The starting design was a 91-residue minibinder whose first and third helices lay against a largely helical patch of bacterial RuvC, the crossover junction endodeoxyribonuclease. All structures and binding effects described here were computed, not measured.

Target sequence: MRIIGVDPGTNITGYGILDFEKPNKFKAIDFGTIKLSPKSEFNDKLTQIHIQLTALLEEFKPDAFVIEESFYGVNPKTIIKLGHARGVSILAAKLKNIPVFEYSPKEIKLAVVGNGGASKQQVQFMVRVLLKLTINLKEDEADALGAAICYTNKIKFEKNKRR

Starting binder sequence: SEEEEAAIVKILAKELYETQQQGLKDLKYQLANPGELGLTDYEVKQIKIKIPLTKKLIKKSRREIKAAEGDTDRVEDLVVKNLREHFSILN

A model of the two together, with the target as the first chain:
Amino acid sequence: MRIIGVDPGTNITGYGILDFEKPNKFKAIDFGTIKLSPKSEFNDKLTQIHIQLTALLEEFKPDAFVIEESFYGVNPKTIIKLGHARGVSILAAKLKNIPVFEYSPKEIKLAVVGNGGASKQQVQFMVRVLLKLTINLKEDEADALGAAICYTNKIKFEKNKRR
Amino acid sequence: SEEEEAAIVKILAKELYETQQQGLKDLKYQLANPGELGLTDYEVKQIKIKIPLTKKLIKKSRREIKAAEGDTDRVEDLVVKNLREHFSILN
Repeated sequence: MRIIGVDPGTNITGYGILDFEKPNKFKAIDFGTIKLSPKSEFNDKLTQIHIQLTALLEEFKPDAFVIEESFYGVNPKTIIKLGHARGVSILAAKLKNIPVFEYSPKEIKLAVVGNGGASKQQVQFMVRVLLKLTINLKEDEADALGAAICYTNKIKFEKNKRR
Repeated sequence: SEEEEAAIVKILAKELYETQQQGLKDLKYQLANPGELGLTDYEVKQIKIKIPLTKKLIKKSRREIKAAEGDTDRVEDLVVKNLREHFSILN
């Protein structure tokens, strides 16, 4: 089962792709960032996010698309811009008929670290350990991969509930 | 790739130990410097509780990892479990 996690942003969008066969068996397939110039016109940035995410979805063909659901501690203009970046990211997945799942920061922290109040550093460290990576991850990459890991824990609970 | 996975898991077990030791050192530094760090009386009391819990977890983690030596999957699971316990104590 292949999962893509996305951490949307206006200038930097993080992504992480993992394969999941068993609860304790993750494999990082690819991860990185979509970097856009702050000087670019906003609607051109949205276009590039959509184009580049679509290319990733075509290449890797994930079974699920996962995104963080919440915006805290930011001004209204930033929230609106992040909402647009998030919207074009979700649109890319839906146009490829890939189901979209959303999780709160607290849910992701709980799934990755075991504590909903975990620090960013603790999340980043645990993501690296869970994926058995010996290299450091960029913050946006780790956040995207953390969302994907959260999905793997949630589908186990849903499977037991629905079957 | 069994050799590669075993080598990675050994690195992860070492990182568990180093992370736990660093967490203990940080707690001891905080306890020695509460005024400079602006710690409340409540926070100091919590640090005093966390130190012996961390020491006990370090001993337990070393025993469990040593007992599972040679079982790569079990060592991997123990590393994750003990890291989560460590962060639970600190948080």

On binder helix 3, Val80, Leu83 and Phe87 covered a hydrophobic surface formed by target Val113, Phe125, Met126, Val129 and Leu130. Helix 1 reached target Val129, Lys132 and Thr134, and acidic residues on the two helices paired with target Lys25, Arg128 and Lys132. This design served as the first lead.

Round 1 made F87L, where the binder's ring had touched target Val113, Gln122, Phe125 and Met126. Predicted binding was far weaker. Leucine lost Phe125 while keeping the other contacts, suggesting that the ring's reach and aromatic packing mattered.

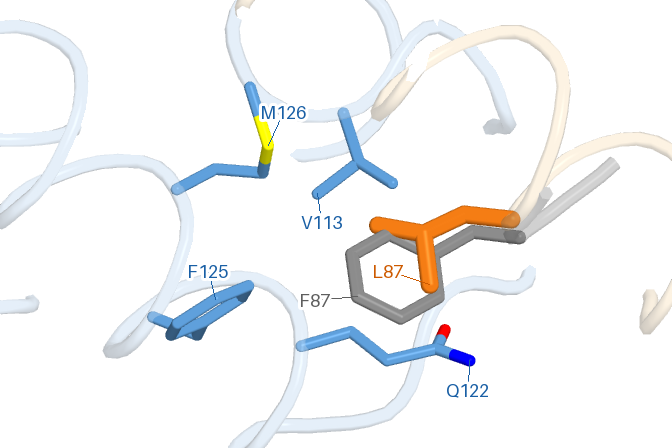
F87L beside target Val113, Gln122, Phe125 and Met126, with the old side chain gray, the new one orange and target residues blue. Only one of the repeated predictions is pictured each time, with dashes for its possible hydrogen bonds; the text follows the consensus of the predictions, so the two can differ.

Round 2 combined E5K and R84V. Binder Glu5 had grazed target Lys132, while Arg84 had hydrogen-bonded to the backbone of target Ala111 and Val112 and rested against Val113. The variant ranked far lower. It could not be placed reliably on the target, so contacts offered no explanation, and neither edit could be singled out.

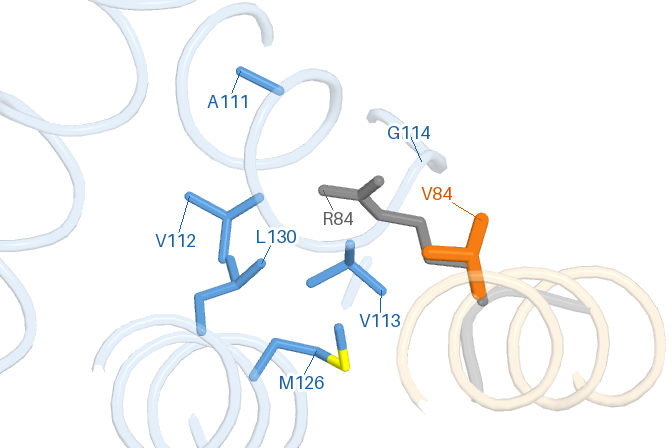
R84V laid onto the earlier design's pose, near target Ala111, Val112 and Val113.

Round 3 introduced L12P in helix 1, replacing a leucine that lay against target Val129 and Lys132. Predicted affinity was lower. Proline made no lasting contact and the binder shifted, bringing its Val9 onto target Thr134. Proline probably disturbed the helix as well as removing hydrophobic contact.

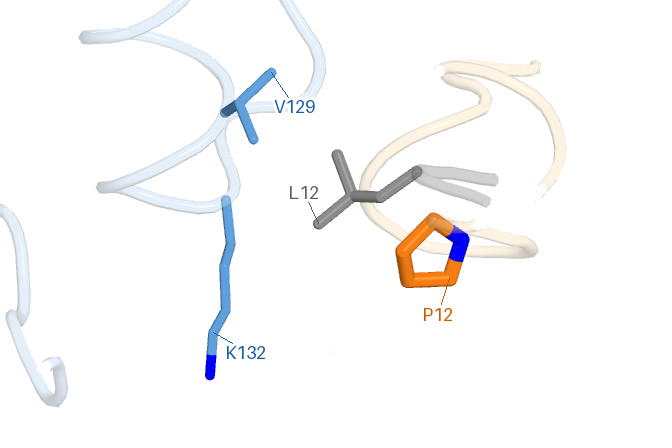
L12P with target Val129 and Lys132.

Round 4 tested E76R on helix 3, where the glutamate had formed salt bridges with target Lys25 and Lys132. The design ranked worse. Arginine still touched Lys132 but placed a positive charge beside it, making repulsion a likely cause.

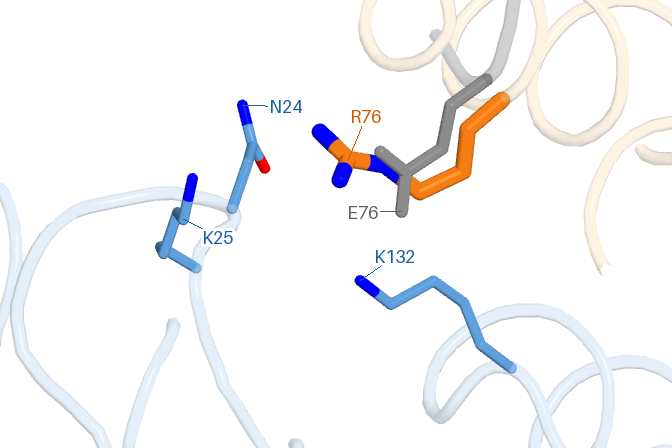
E76R with target Asn24, Lys25 and Lys132.

Round 5 paired I8T, at an isoleucine touching target Lys132, with E76Q, at the same salt-bridging glutamate. Predicted binding was stronger, and this became the current lead. Binder Thr8 met target Lys132 and Thr134, Gln76 traded the salt bridges for a hydrogen bond to the target's Val129 backbone, and binder Glu5 settled against Lys132. A neutral residue may have suited position 76 better, although the two edits were not separated.

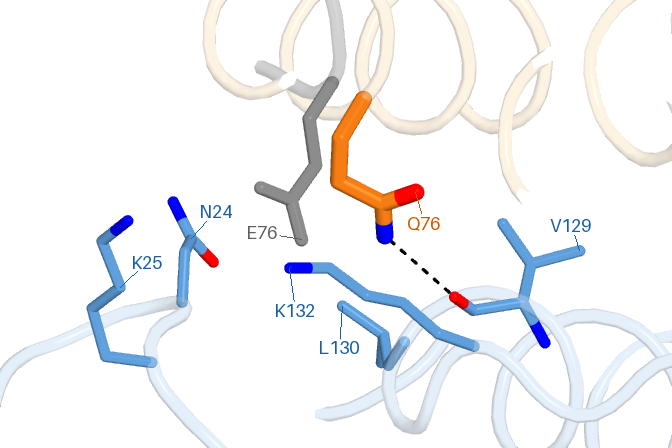
E76Q with target Lys25, Val129 and Lys132.

Round 6 applied T8E and L83F. Binder Thr8 had touched target Lys132 and Thr134, and Leu83 had covered target Phe125, Met126 and Val129. The pair ranked below the current lead. Glu8 kept only Thr134, while Phe83 retained the leucine's partners. Contacts from binder Arg84 to target Met126 and from binder Asn91 to target Asn115 also disappeared. Either edit could have contributed.

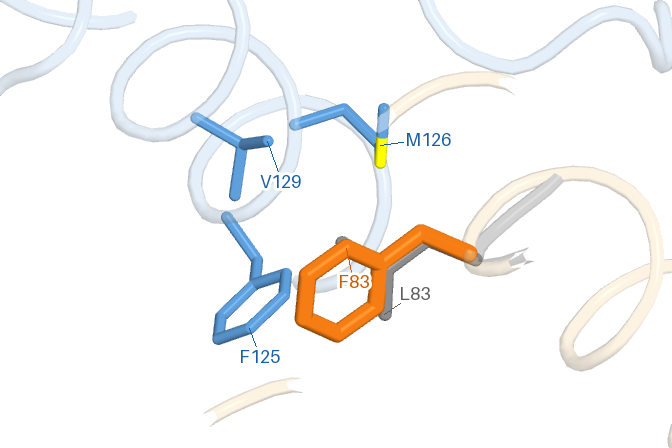
L83F, made alongside T8E, with target Phe125, Met126 and Val129.

Round 7 changed the same two residues of the current lead with T8S and L83F. Predicted affinity was about unchanged, and the lead stayed. Ser8 only brushed target Lys132 and Thr134, while the Phe83 contacts and the losses elsewhere recurred. Since only position 8 distinguished the two variants, glutamate there was the likelier cause of the previous drop.

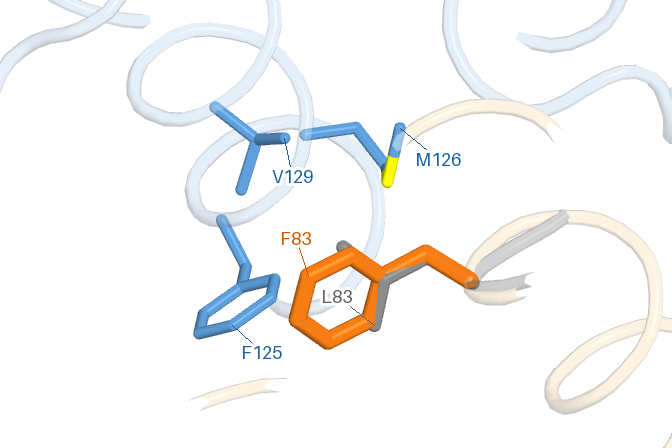
L83F, made alongside T8S, with target Phe125, Met126 and Val129.

Round 8 made Q76F, replacing the glutamine that bonded to the target's Val129 backbone and touched Lys132. The variant ranked higher and became the current lead. The ring lay across target Val129, Leu130 and Lys132, although binder Arg84 lost touch with target Met126. Covering these nonpolar side chains and the lysine's hydrocarbon stem apparently outweighed the hydrogen bond.

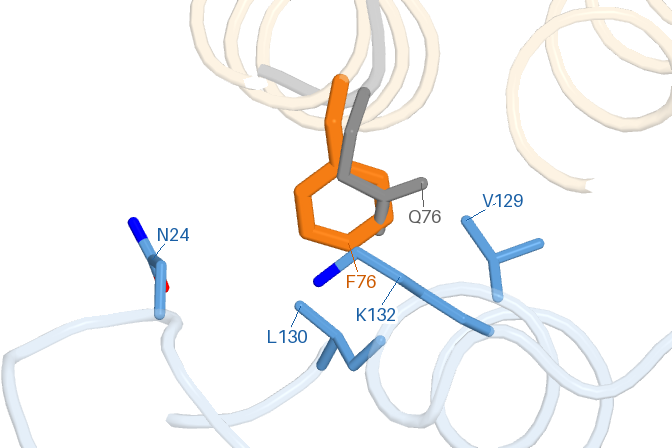
Q76F with target Val129, Leu130 and Lys132.

Round 9 combined E15M and L83A, at the binder's salt bridge to target Arg128 and its leucine over target Phe125, Met126 and Val129. The ranking hardly moved, and neither edit was kept. Met15 contacted Phe125 and Arg128, while Ala83 lost Val129, as did binder Leu12. Binder Thr19 and Val79 reached Phe125 and Val129, respectively, so new packing may have offset the losses.

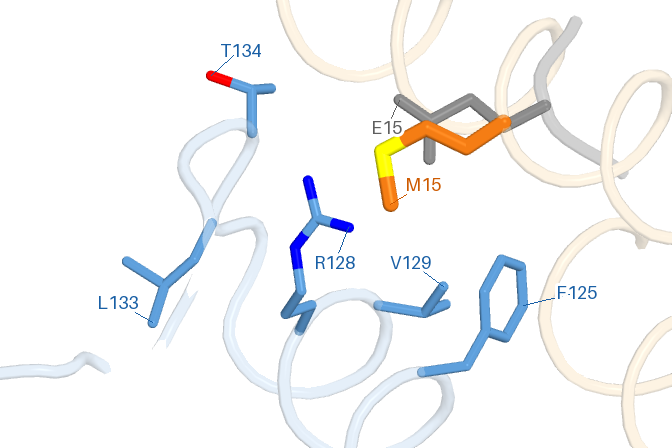
E15M with target Phe125, Arg128 and Val129.

Round 10 tested T19S, at a helix 1 threonine that only skimmed target Phe125. Predicted binding was similar, leaving the lead in place. Serine made equally faint contact, so the threonine's methyl group probably contributed little.

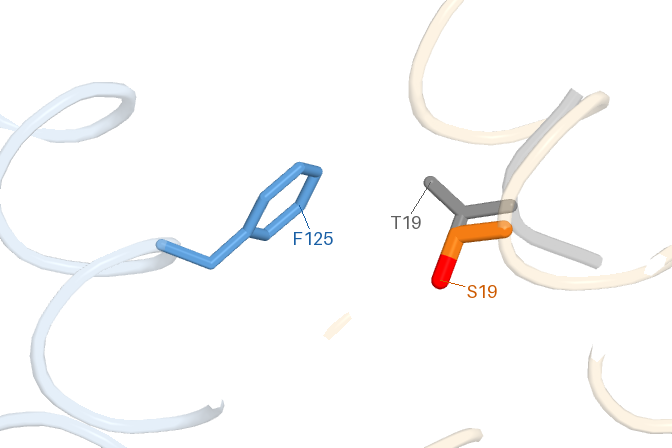
T19S with target Phe125.

Round 11 restored the original residue with T8I, where threonine in the current lead touched target Lys132. The design ranked about level, and Thr8 stayed. Isoleucine contacted both Lys132 and Thr134. This tolerance suggested that E76Q had driven the gain in round 5, though the comparison was now made with Phe76 present.

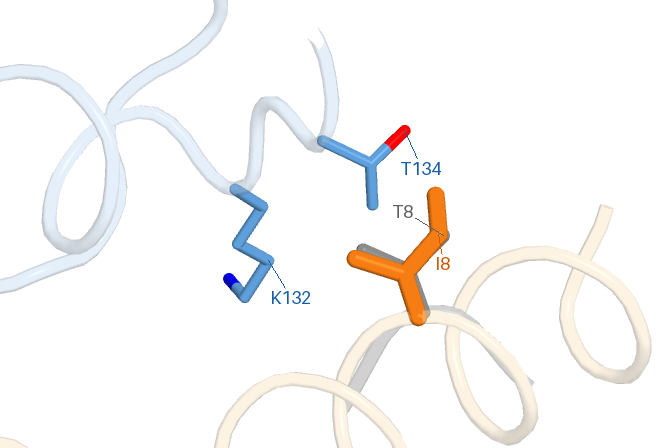
T8I with target Lys132 and Thr134.

Round 12 introduced R84L at the arginine that bonded to the backbone of target Ala111 and Val112 and touched Val113. Predicted affinity held steady, and the edit was not adopted. Leucine lost the hydrogen bonds but nestled against target Val113 and Met126, perhaps in compensation. Losing those bonds was therefore unlikely to explain round 2 by itself.

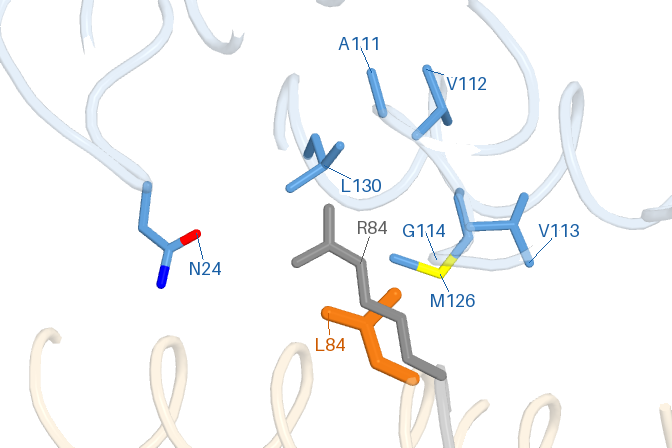
R84L with target Ala111, Val112, Val113 and Met126.

Round 13 made N82F at a helix 3 position without persistent target contact. It ranked much like the current lead, which was retained. The ring also found no partner, so its added hydrophobic surface presumably had nothing to cover.

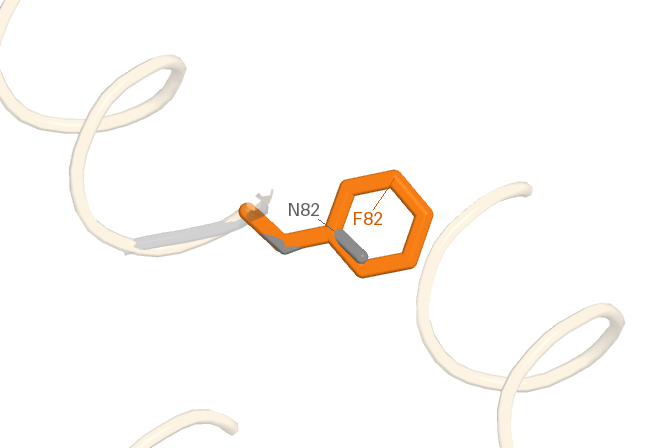
N82F, with no target residue near enough to draw.

Round 14 paired E5Y with D77T. Binder Glu5 had lain against target Lys132 in a salt bridge, and Asp77 had just reached target Asn24. Predicted binding was essentially the same, and neither edit was carried forward. Tyr5 stayed against Lys132, possibly substituting packing for charge pairing, while Thr77 remained at the fringe of Asn24.

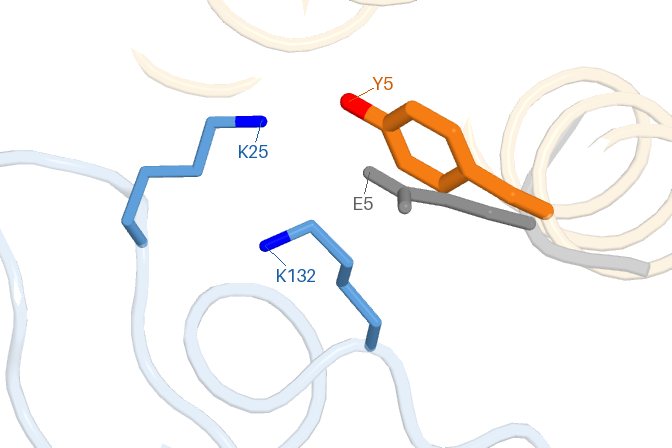
E5Y with target Lys25 and Lys132.

Round 15 combined E5K and F76G, replacing that salt-bridging glutamate and the ring over target Val129, Leu130 and Lys132. Predicted affinity fell below that of the current lead. Neither new residue held a target contact, and binder Leu12 lost Val129. Lost ring packing, glycine's flexibility in a helix and repulsion between the lysines were all plausible causes that this pair could not distinguish.

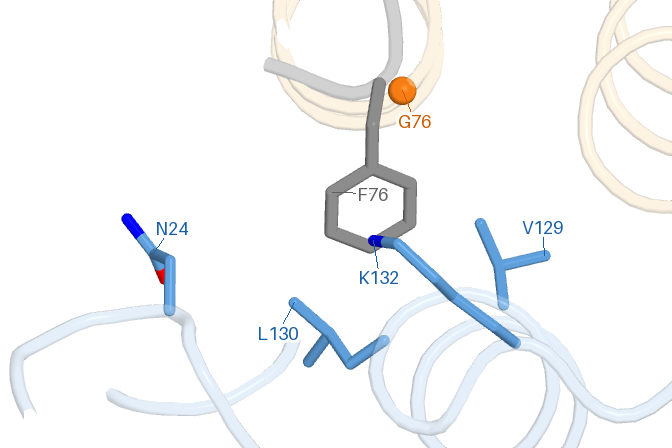
F76G with target Val129, Leu130 and Lys132.

Round 16 tested K10E and A13V at helix 1 positions that did not consistently touch the target. The ranking was about the same, and the lead stood. Neither replacement engaged the target, which probably explained the tolerance.

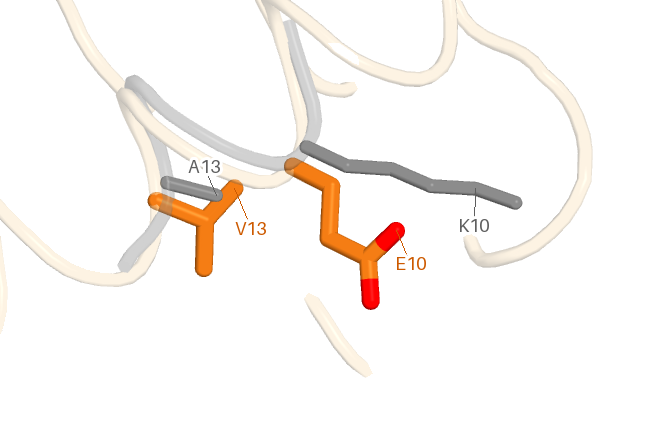
K10E and A13V, with no target residue near enough to draw.

The best design was the lead from round 8, which carried I8T and E76F relative to the start. It ranked far better than the starting design, and its interface was predicted with confidence.

Final binder sequence: SEEEEAATVKILAKELYETQQQGLKDLKYQLANPGELGLTDYEVKQIKIKIPLTKKLIKKSRREIKAAEGDTDRVFDLVVKNLREHFSILN

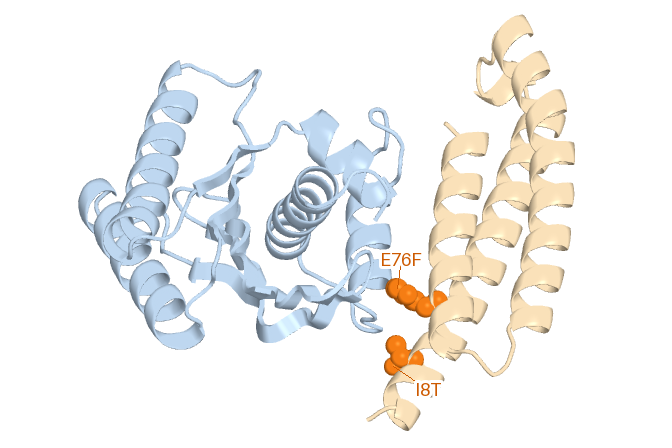
The final complex, with the target pale blue, the binder pale orange and side chains that differ from the start as orange spheres.

Overall, the predictions favored a binder that covered RuvC's hydrophobic patch with helix 3, placing Phe76 over target Val129, Leu130 and Lys132, and Phe87 against target Val113, Phe125 and Met126. Between them lay binder Val80, which was never varied, and position 83, which accepted nonpolar residues of different sizes in paired edits. Position 84 took arginine or leucine. On helix 1, Leu12 supplied packing, and position 8 accepted threonine or isoleucine. Individual salt bridges appeared replaceable by nonpolar contact. The predictions disfavored shrinking Phe87 to leucine, proline at 12, arginine at 76 and probably glutamate at 8. Lysine at 5, valine at 84 and glycine at 76 were also suspect, though each was tested only alongside another edit.